The target is a WapI family immunity protein from a member of the Gemmatimonadaceae, and the sequence used here may be one domain of it. Immunity proteins protect bacteria from toxins made by their own kind. The binder is a minibinder, a small single-chain protein of 82 residues. These structures and the affinity outcomes alike are computer estimates, the outcomes resting on predicted interface scores; none has been measured.

Target sequence: MDIVLHTHVDDPVLALRNCRRLDATTFECELYVRSSGFICERTFWFEEPEFGTFREQLAAMDSTLMGAAELRTRHEENGFRLEVSPTGTVGVTGMLREYGAMNQILRFGFNTDQTVLAPFIQDLTQLSGL

Starting binder, the first baseline: SGYIVIVNDGMKIMADPDKVSPDVLEKFAEAAALLEAKLAARAAGEPEPSGPVSILAKPPPSDPDALPDSWTELEFEVEPQN

Co-folded model of the target and the binder:
Amino acid sequence: MDIVLHTHVDDPVLALRNCRRLDATTFECELYVRSSGFICERTFWFEEPEFGTFREQLAAMDSTLMGAAELRTRHEENGFRLEVSPTGTVGVTGMLREYGAMNQILRFGFNTDQTVLAPFIQDLTQLSGL
Amino acid sequence: SGYIVIVNDGMKIMADPDKVSPDVLEKFAEAAALLEAKLAARAAGEPEPSGPVSILAKPPPSDPDALPDSWTELEFEVEPQN
Repeated sequence: MDIVLHTHVDDPVLALRNCRRLDATTFECELYVRSSGFICERTFWFEEPEFGTFREQLAAMDSTLMGAAELRTRHEENGFRLEVSPTGTVGVTGMLREYGAMNQILRFGFNTDQTVLAPFIQDLTQLSGL
Repeated sequence: SGYIVIVNDGMKIMADPDKVSPDVLEKFAEAAALLEAKLAARAAGEPEPSGPVSILAKPPPSDPDALPDSWTELEFEVEPQN
């Protein structure tokens, strides 16, 4: 299951690709980000109840045009955050890190708008029911 | 395609030469070369190269109310093996 946070363009964009449930609480995907001419793909894990809190925070943002939501791997720095302004601008920021042969950090940011929130929430809710 | 690619365990980063400034692209290529040299040295049982490589593709917008372009900030560090 692929879940896209739309921006109405191809760069920037964020997607959760090949999302699947591993067990009762744990999900795995490829976090895909395009920003400013860079593409990053990283294996990404997230868990309940944090995933549920993320979905609730997004729903509150969509209904009130206030607040923020963050999805991050438990005990790690890998993840992303959405924040909505009263004008309906949705700021997206994140950090992806790997320690392997090289300690590497990618941080990114871009804007989209509140109209993308409802379809994103719908897809995340569908994933949570698998 | 001409993309410069870094693959490090579970994380892959690609730089588009048509969208990334030549200065930034050169630094990204330097990081890619450092990773290759480190992996080659490790495979040969030789001393591994080290050194930080810091890249800033585009700074964060200074005005949070402006409609900002996208940005990316990259940092690479290859620690010497003790």

The site on the target is mostly β-strand. One stretch runs from Tyr32 to Thr43, another from Leu96 to Asn111, and the loop from Tyr99 to Met102 interrupts the second. Greasy side chains such as Phe38, Ile39, Met102 and Leu106 sit among charged ones such as Arg34, Glu41, Arg42, Glu98 and Arg107. In the starting model, two binder strands pair with the target's strands through their backbones: residues around 12 to 16 run alongside Gly37 to Glu41, and residues 71 to 77 alongside Asn103 to Gly109. A binder helix covers Phe38 and the Met102 loop. Each candidate below is compared with the baseline of the moment, and a replacement is kept only when the baseline changes.

The opening candidate carries two replacements, K12R and E77V. Together they are expected to leave affinity about unchanged, so the starting design remains the baseline. Both positions lie on binder strands that pair with the target. Lys12 bonds backbone to backbone with the target's Glu41, and Arg12 does the same. At position 77 the backbone pairing with the target's Asn103 also survives, and Val77 adds side-chain contact with that residue. One likely reason for the small effect is that position 12 keeps its positive charge.

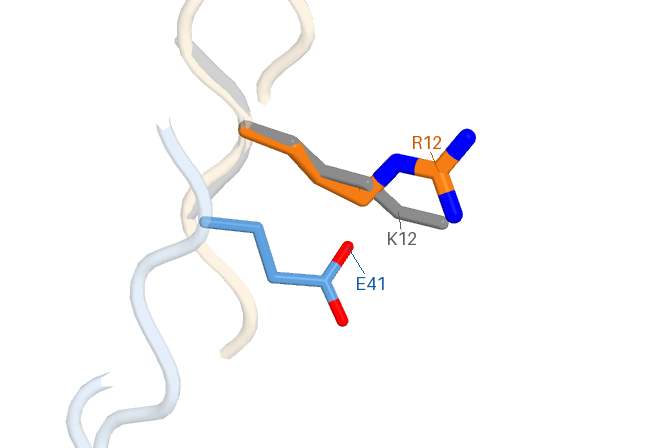
Close-up of K12R beside the target's Glu41, with the old side chain gray, the new one orange and the target's residues blue. The close-ups each come from a single predicted structure, whose polar contacts are dashed; some don't hold up in repeat predictions, and the text doesn't count them.

The next candidate combines L35Y, on the binder's helix, with L67D, in a loop. The pair is expected to enhance affinity, and both replacements enter the baseline. Leu35 rests against the target's Met102; Tyr35 reaches Met102 and Ala101 as well. Asp67 now touches the target's Pro12, where Leu67 had only a glancing contact with Asn111. A plausible reason is that the larger aromatic ring covers more of the Met102 loop, but the two changes are not separated, so neither can be given the credit.

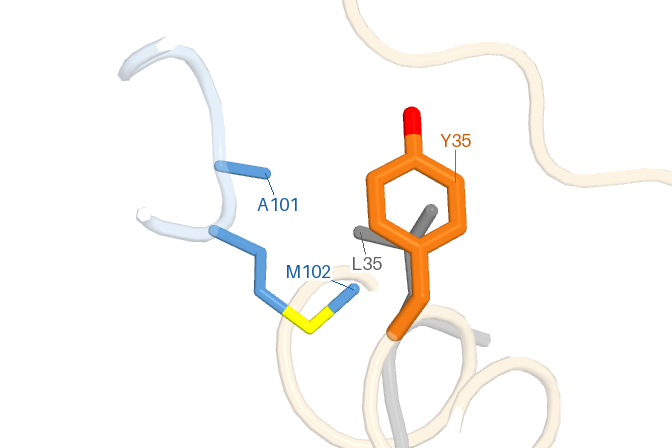
Close-up of L35Y beside the target's Ala101 and Met102.

Now consider D9G with M14R. This candidate is expected to bring no real change in affinity, and the baseline stands. Asp9, in a loop, lies against the target's Glu98 and Gly100, with its negative charge close to that of Glu98. Gly9 has no side chain to offer and hardly touches Glu98. On the neighbouring strand, Met14 packs on the target's Ile39; Arg14 keeps that contact and the backbone pairing, and adds a salt bridge with Glu41. It may be that losing one contact and gaining another roughly cancel, though the pair cannot show this.

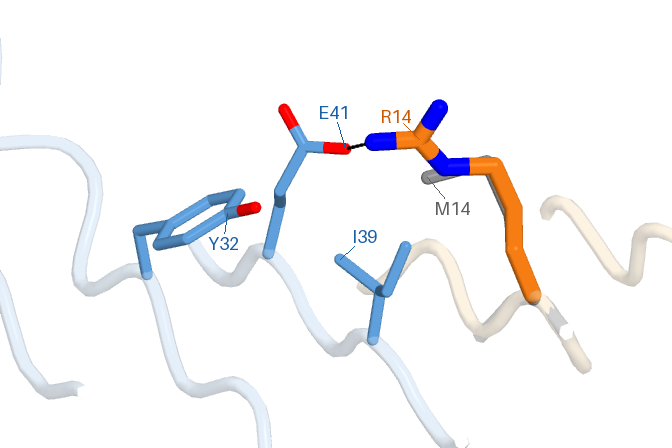
Close-up of M14R beside the target's Tyr32, Ile39 and Glu41.

V20T and D69N, both in binder loops, make up the following candidate. Affinity is expected to stay about where it was, and neither replacement is carried forward. Val20 packs on the target's Gly37 and Phe38, and so does Thr20, which is close to valine in size. Asp69 has a hydrogen bond to the target's Asn111. Asn69 loses it and only brushes Gly109 and Phe110, while the binder's Ser70 gains a hydrogen bond to the backbone of Ser36. The similar size of valine and threonine probably explains why the contacts at position 20 hold.

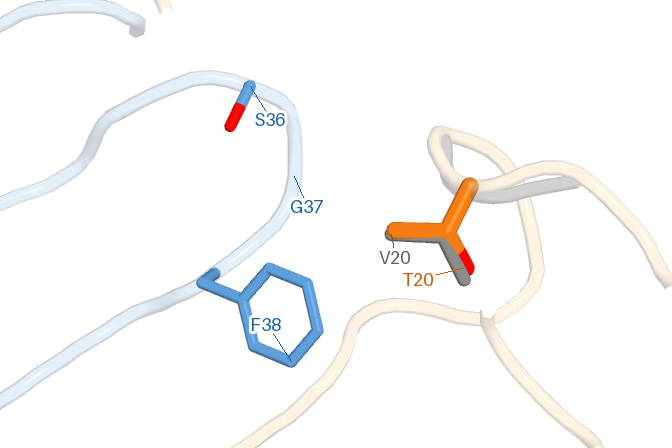
Close-up of V20T beside the target's Ser36, Gly37 and Phe38.

In the candidate after that, M14R returns, this time with D69N. Again the prediction is for affinity much like the baseline's, which therefore stays as it is. Arg14 forms the same salt bridge with the target's Glu41 and still packs on Ile39. Asn69 again gives up the hydrogen bond to Asn111. The added charge pairing is chemically sensible, yet in this setting it brings no visible gain; the loss at position 69 may offset it.

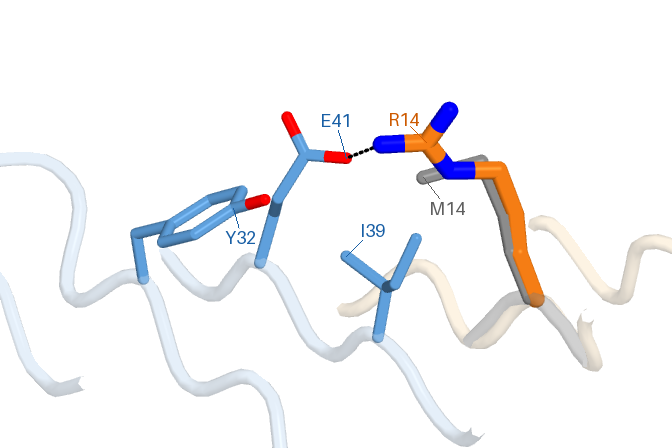
Close-up of M14R, here made alongside D69N, beside the target's Tyr32, Ile39 and Glu41.

Y3F and E73Q come next as a pair. They are expected to make little difference to affinity, and the baseline does not move. Tyr3, in a loop, makes only slight contact with the target's Arg34 and Ile39, and Phe3 slight contact with Ile39 alone. Position 73 is on a strand, paired through its backbone with the target's Arg107. Glu73 adds a salt bridge to that residue; Gln73, being neutral, cannot, though the backbone pairing remains. Perhaps that surviving pairing is what matters more here.

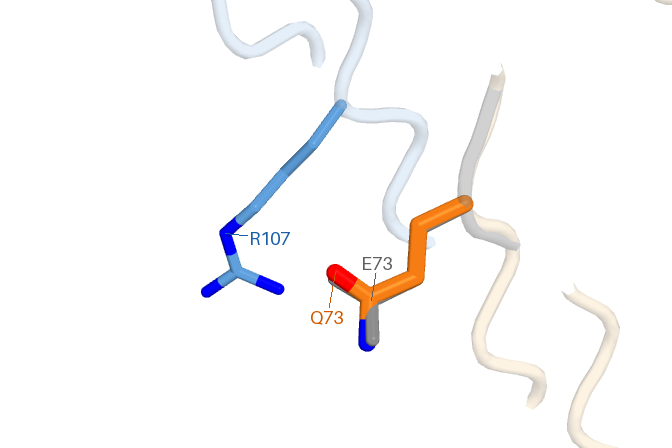
Close-up of E73Q beside the target's Arg107.

The next candidate brings four replacements together: M14R, K38V, V53I and P60L. As a set they are expected to enhance affinity, and all four join the baseline. Arg14 once more packs on the target's Ile39 and pairs its charge with Glu41. On the helix, Lys38 lies against Met102, while Val38 lies against Ala101. Positions 53 and 60 have no steady contact with the target before or after, so any effect from them would have to be indirect. A small greasy side chain may suit the Ala101 surface better than a charged one, but the set does not isolate any member.

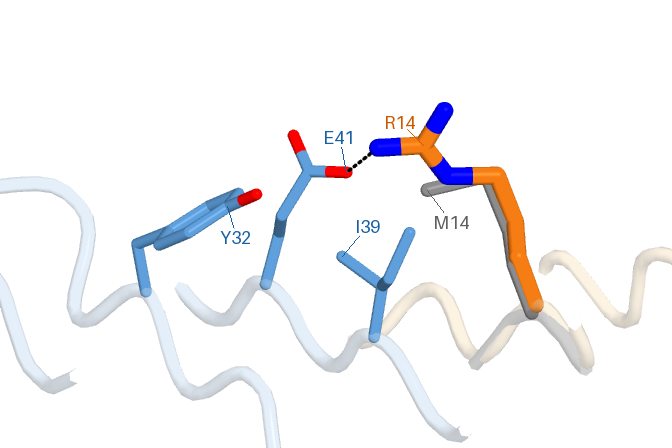
Close-up of M14R, here made with three other replacements, beside the target's Tyr32, Ile39 and Glu41.

Against this updated baseline comes a candidate with Y3W, R14Y, F28M and K58Y. It is expected to reduce affinity, and none of the four is kept. Tyr14 still packs on the target's Ile39, but it meets Glu41 through a hydrogen bond where Arg14 has a salt bridge. Trp3 touches Ile39 as Tyr3 does, Met28 stays on Phe38 as Phe28 does, and position 58 only grazes Ser36 either way. The lost charge pairing may contribute, but the contacts otherwise change little and do not fully account for the result.

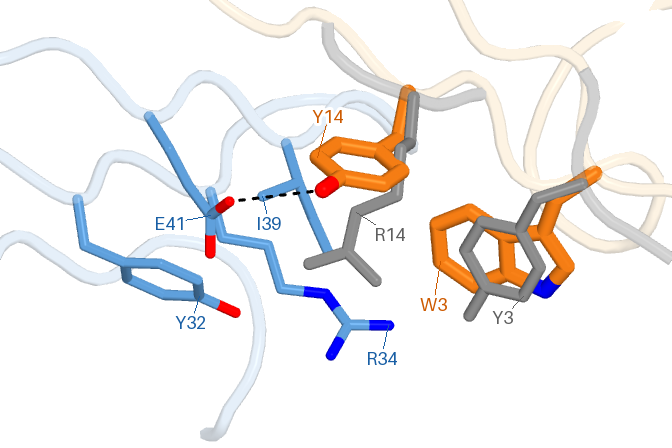
Close-up of R14Y and Y3W beside the target's Tyr32, Arg34, Ile39 and Glu41.

D9L, M11R, A31Y and D69V form the following candidate. Affinity is expected to be strongly reduced, so the baseline holds. Met11, on a strand, touches a broad patch of the target: Cys40, Arg42, Leu96, Arg97, Glu98 and Gln104. Arg11 keeps only Arg42 and Glu98, adding a salt bridge to the latter. Leu9 loses steady contact altogether. Tyr31 gains a hydrogen bond to Gln104 and Val69 packs on Asn111, yet the set still does badly. A likely factor is that Arg11 brings a positive charge near the target's Arg42 and Arg97, though four changes are mixed here.

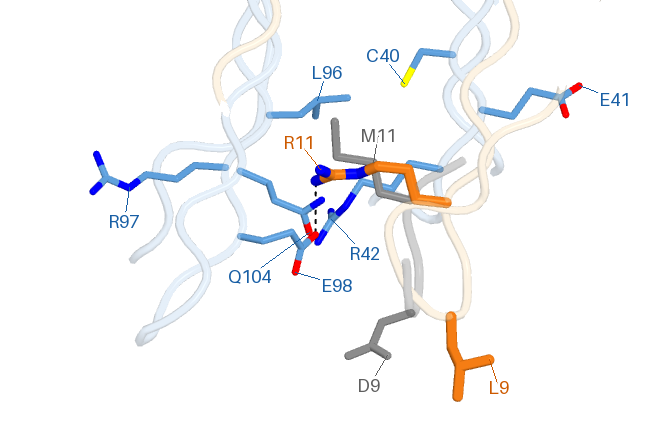
Close-up of M11R and D9L beside the target's Cys40, Glu41, Arg42, Leu96, Arg97, Glu98 and Gln104.

Another foursome follows: N8H, G10L, K58F and S70Y. These replacements are expected to reduce affinity, and the baseline is retained. Asn8 uses its side chain to bond with the backbone of the target's Ala101 and Met102. His8 loses those bonds and bonds with Gln104 instead. Leu10 and Tyr70 both gain target contacts, Leu10 on Arg42, Thr43, Trp45 and Glu98, and Tyr70 on Pro12, Ser35 and Ser36 among others. Elsewhere the binder's Asp16 loses its salt bridge with Arg34. More contact is therefore not enough by itself; the lost polar bonds may be part of the cost.

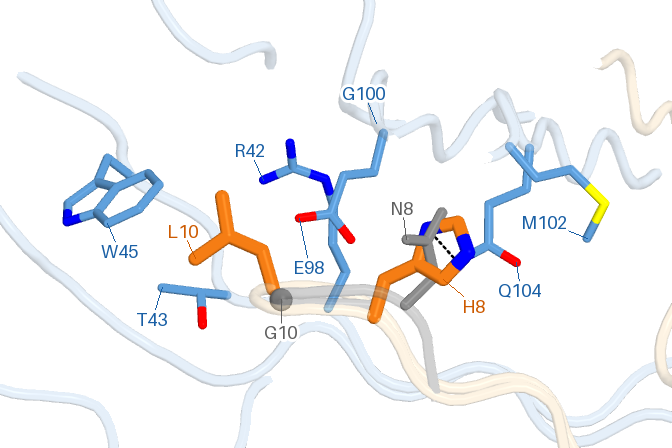
Close-up of N8H and G10L beside the target's Arg42, Thr43, Trp45, Glu98, Gly100, Met102 and Gln104.

Take next I6W, R14Y, V20F and S70N. The prediction is a strong reduction in affinity, and the baseline is left alone. Ile6, on a strand, packs on the target's Met102, but Trp6 merely grazes Gln104. Tyr14 again swaps the salt bridge with Glu41 for a hydrogen bond. Phe20 still covers Gly37 and Phe38, and Asn70 adds Pro12 to the contact with Phe110. Tryptophan is much bulkier than isoleucine and may simply not fit at position 6, though the other three changes keep this uncertain.

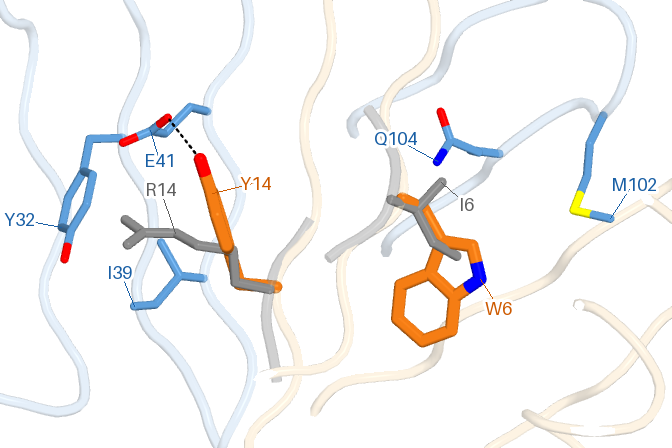
Close-up of R14Y and I6W beside the target's Tyr32, Ile39, Glu41, Met102 and Gln104.

The pair N8Q and D16N makes the next candidate. It is expected to leave affinity essentially level, and the baseline carries on. Gln8 is one carbon longer than Asn8 but has the same amide group, and it keeps the bonds to the backbone of the target's Ala101 and Met102. Asn16 loses the salt bridge that Asp16 has with Arg34, while its backbone pairing with Gly37 remains. The shared amide group probably explains why the bonds at position 8 persist.

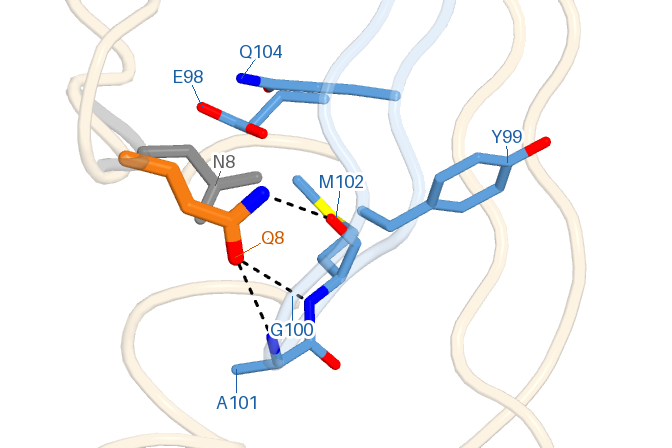
Close-up of N8Q beside the target's Glu98, Tyr99, Gly100, Ala101, Met102 and Gln104.

G10H is then combined with F76L. Together they are expected to reduce affinity, and neither is adopted. His10 gains contact with the target's Thr43 and Glu98, including a side-chain hydrogen bond to Glu98, and keeps the backbone bonds Gly10 makes. Leu76 touches Met102 and Gln104, just as Phe76 does. Nearby, however, Asn8 loses its bond to the backbone of Ala101. A side chain at position 10 may crowd this corner, but the pair does not settle which change is responsible.

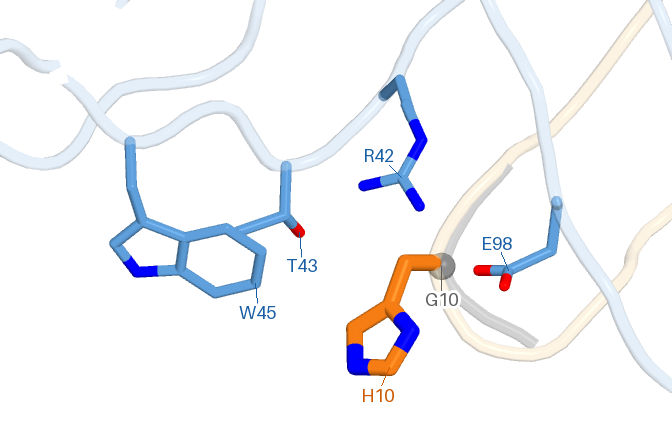
Close-up of G10H beside the target's Arg42, Thr43, Trp45 and Glu98.

R14W and Y35A are the replacements in the candidate that follows. They are expected to reduce affinity, and the baseline is unchanged. Trp14 packs on the target's Ile39 and Glu41 but has no charge with which to pair Glu41. On the helix, Ala35 still touches Met102 but no longer reaches Ala101, as Tyr35 does. Both sites thus give something up, and the smaller size of alanine is a likely reason for the loss at position 35.

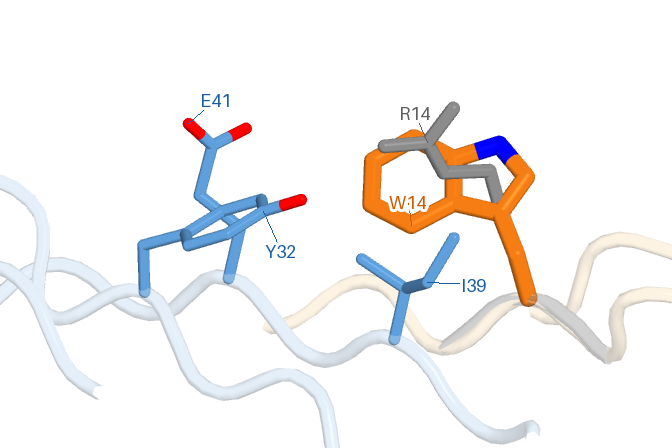
Close-up of R14W beside the target's Tyr32, Ile39 and Glu41.

Next in line are N8W, F28V, S70V and E73Q. This set is expected to reduce affinity strongly, so nothing is carried over. Trp8 has no steady contact with the target, and the side-chain bonds of Asn8 to the Ala101 and Met102 backbone are gone. The binder's Gly10 also loses its backbone pairing with Thr43, and position 73 loses both its pairing and its salt bridge with Arg107. Val28 stays on Phe38, and Val70 on Phe110. The bulk of tryptophan, which also lacks an amide group, may be what disturbs this edge, though the set cannot prove it.

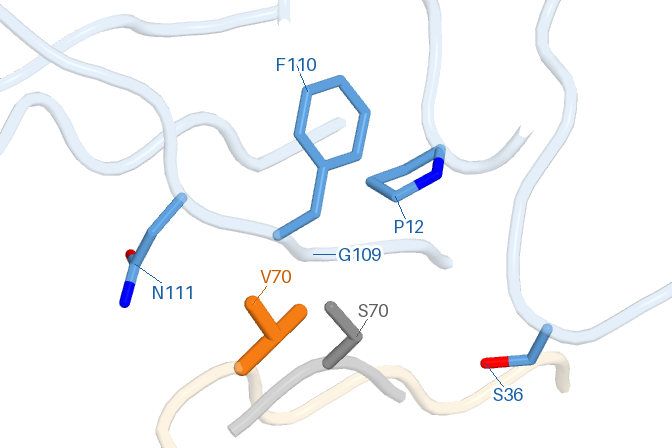
Close-up of S70V beside the target's Pro12, Ser36, Gly109, Phe110 and Asn111.

One more candidate pairs E73F with V78W. Affinity is expected to remain about the same, and the baseline keeps its place. Phe73 gives up the salt bridge with the target's Arg107 but packs on it and keeps the backbone pairing. Trp78 packs on Met102, which Val78 only grazes. The new contacts may make up for the lost charge pairing.

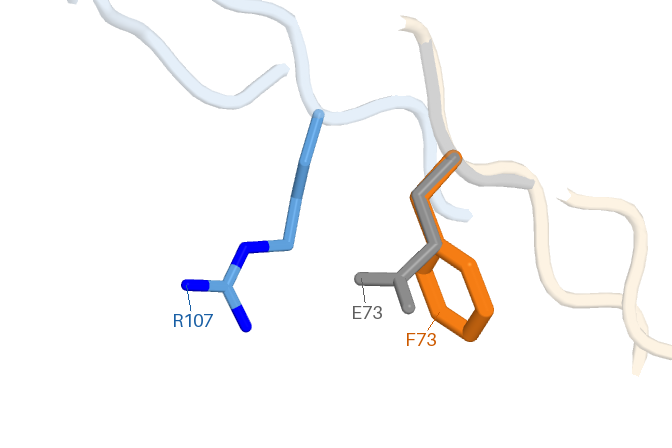
Close-up of E73F beside the target's Arg107.

The best design overall is therefore the baseline that holds L35Y, L67D, M14R, K38V, V53I and P60L. Relative to the starting design, it is expected to enhance affinity strongly.

Final binder sequence: SGYIVIVNDGMKIRADPDKVSPDVLEKFAEAAALYEAVLAARAAGEPEPSGPISILAKPLPSDPDADPDSWTELEFEVEPQN

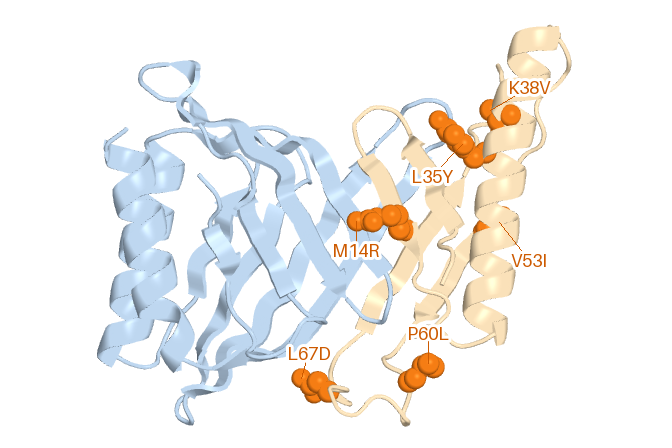
The whole final complex, with the target pale blue, the binder pale orange and the side chains that differ from the start shown as orange spheres.

What, then, do the predictions favor in a binder for this target? First, strand pairing: the backbones around binder positions 12 to 16 and 71 to 77 run along the target's two strands, and side chains there are best chosen so that this pairing survives. At position 11, a neutral, greasy methionine suits the mixed patch around Cys40, Leu96 and Gln104; the set that puts arginine there does very poorly. Position 14 favors arginine, which can touch Ile39 and pair with Glu41. Its benefit is unproven, since it appears in two neutral pairs and one improved set, but the sets with tyrosine or tryptophan there all do worse.

Position 8 wants a compact side chain with an amide group, asparagine or glutamine, to bond with the loop backbone at Ala101 and Met102. Position 10 seems best left as glycine, and position 6 as a modest greasy residue facing Met102. On the helix, tyrosine at 35 and valine at 38 suit the Ala101 and Met102 surface, while phenylalanine at 28 and valine or threonine at 20 cover Phe38. Position 73 is more forgiving: glutamine or phenylalanine can replace glutamate in a neutral pair.

The things to avoid are bulky rings at positions 6 and 8, a positive charge at 11, and the assumption that extra contacts always help. Most of these lessons come from replacements made together, so they are leads to test one at a time.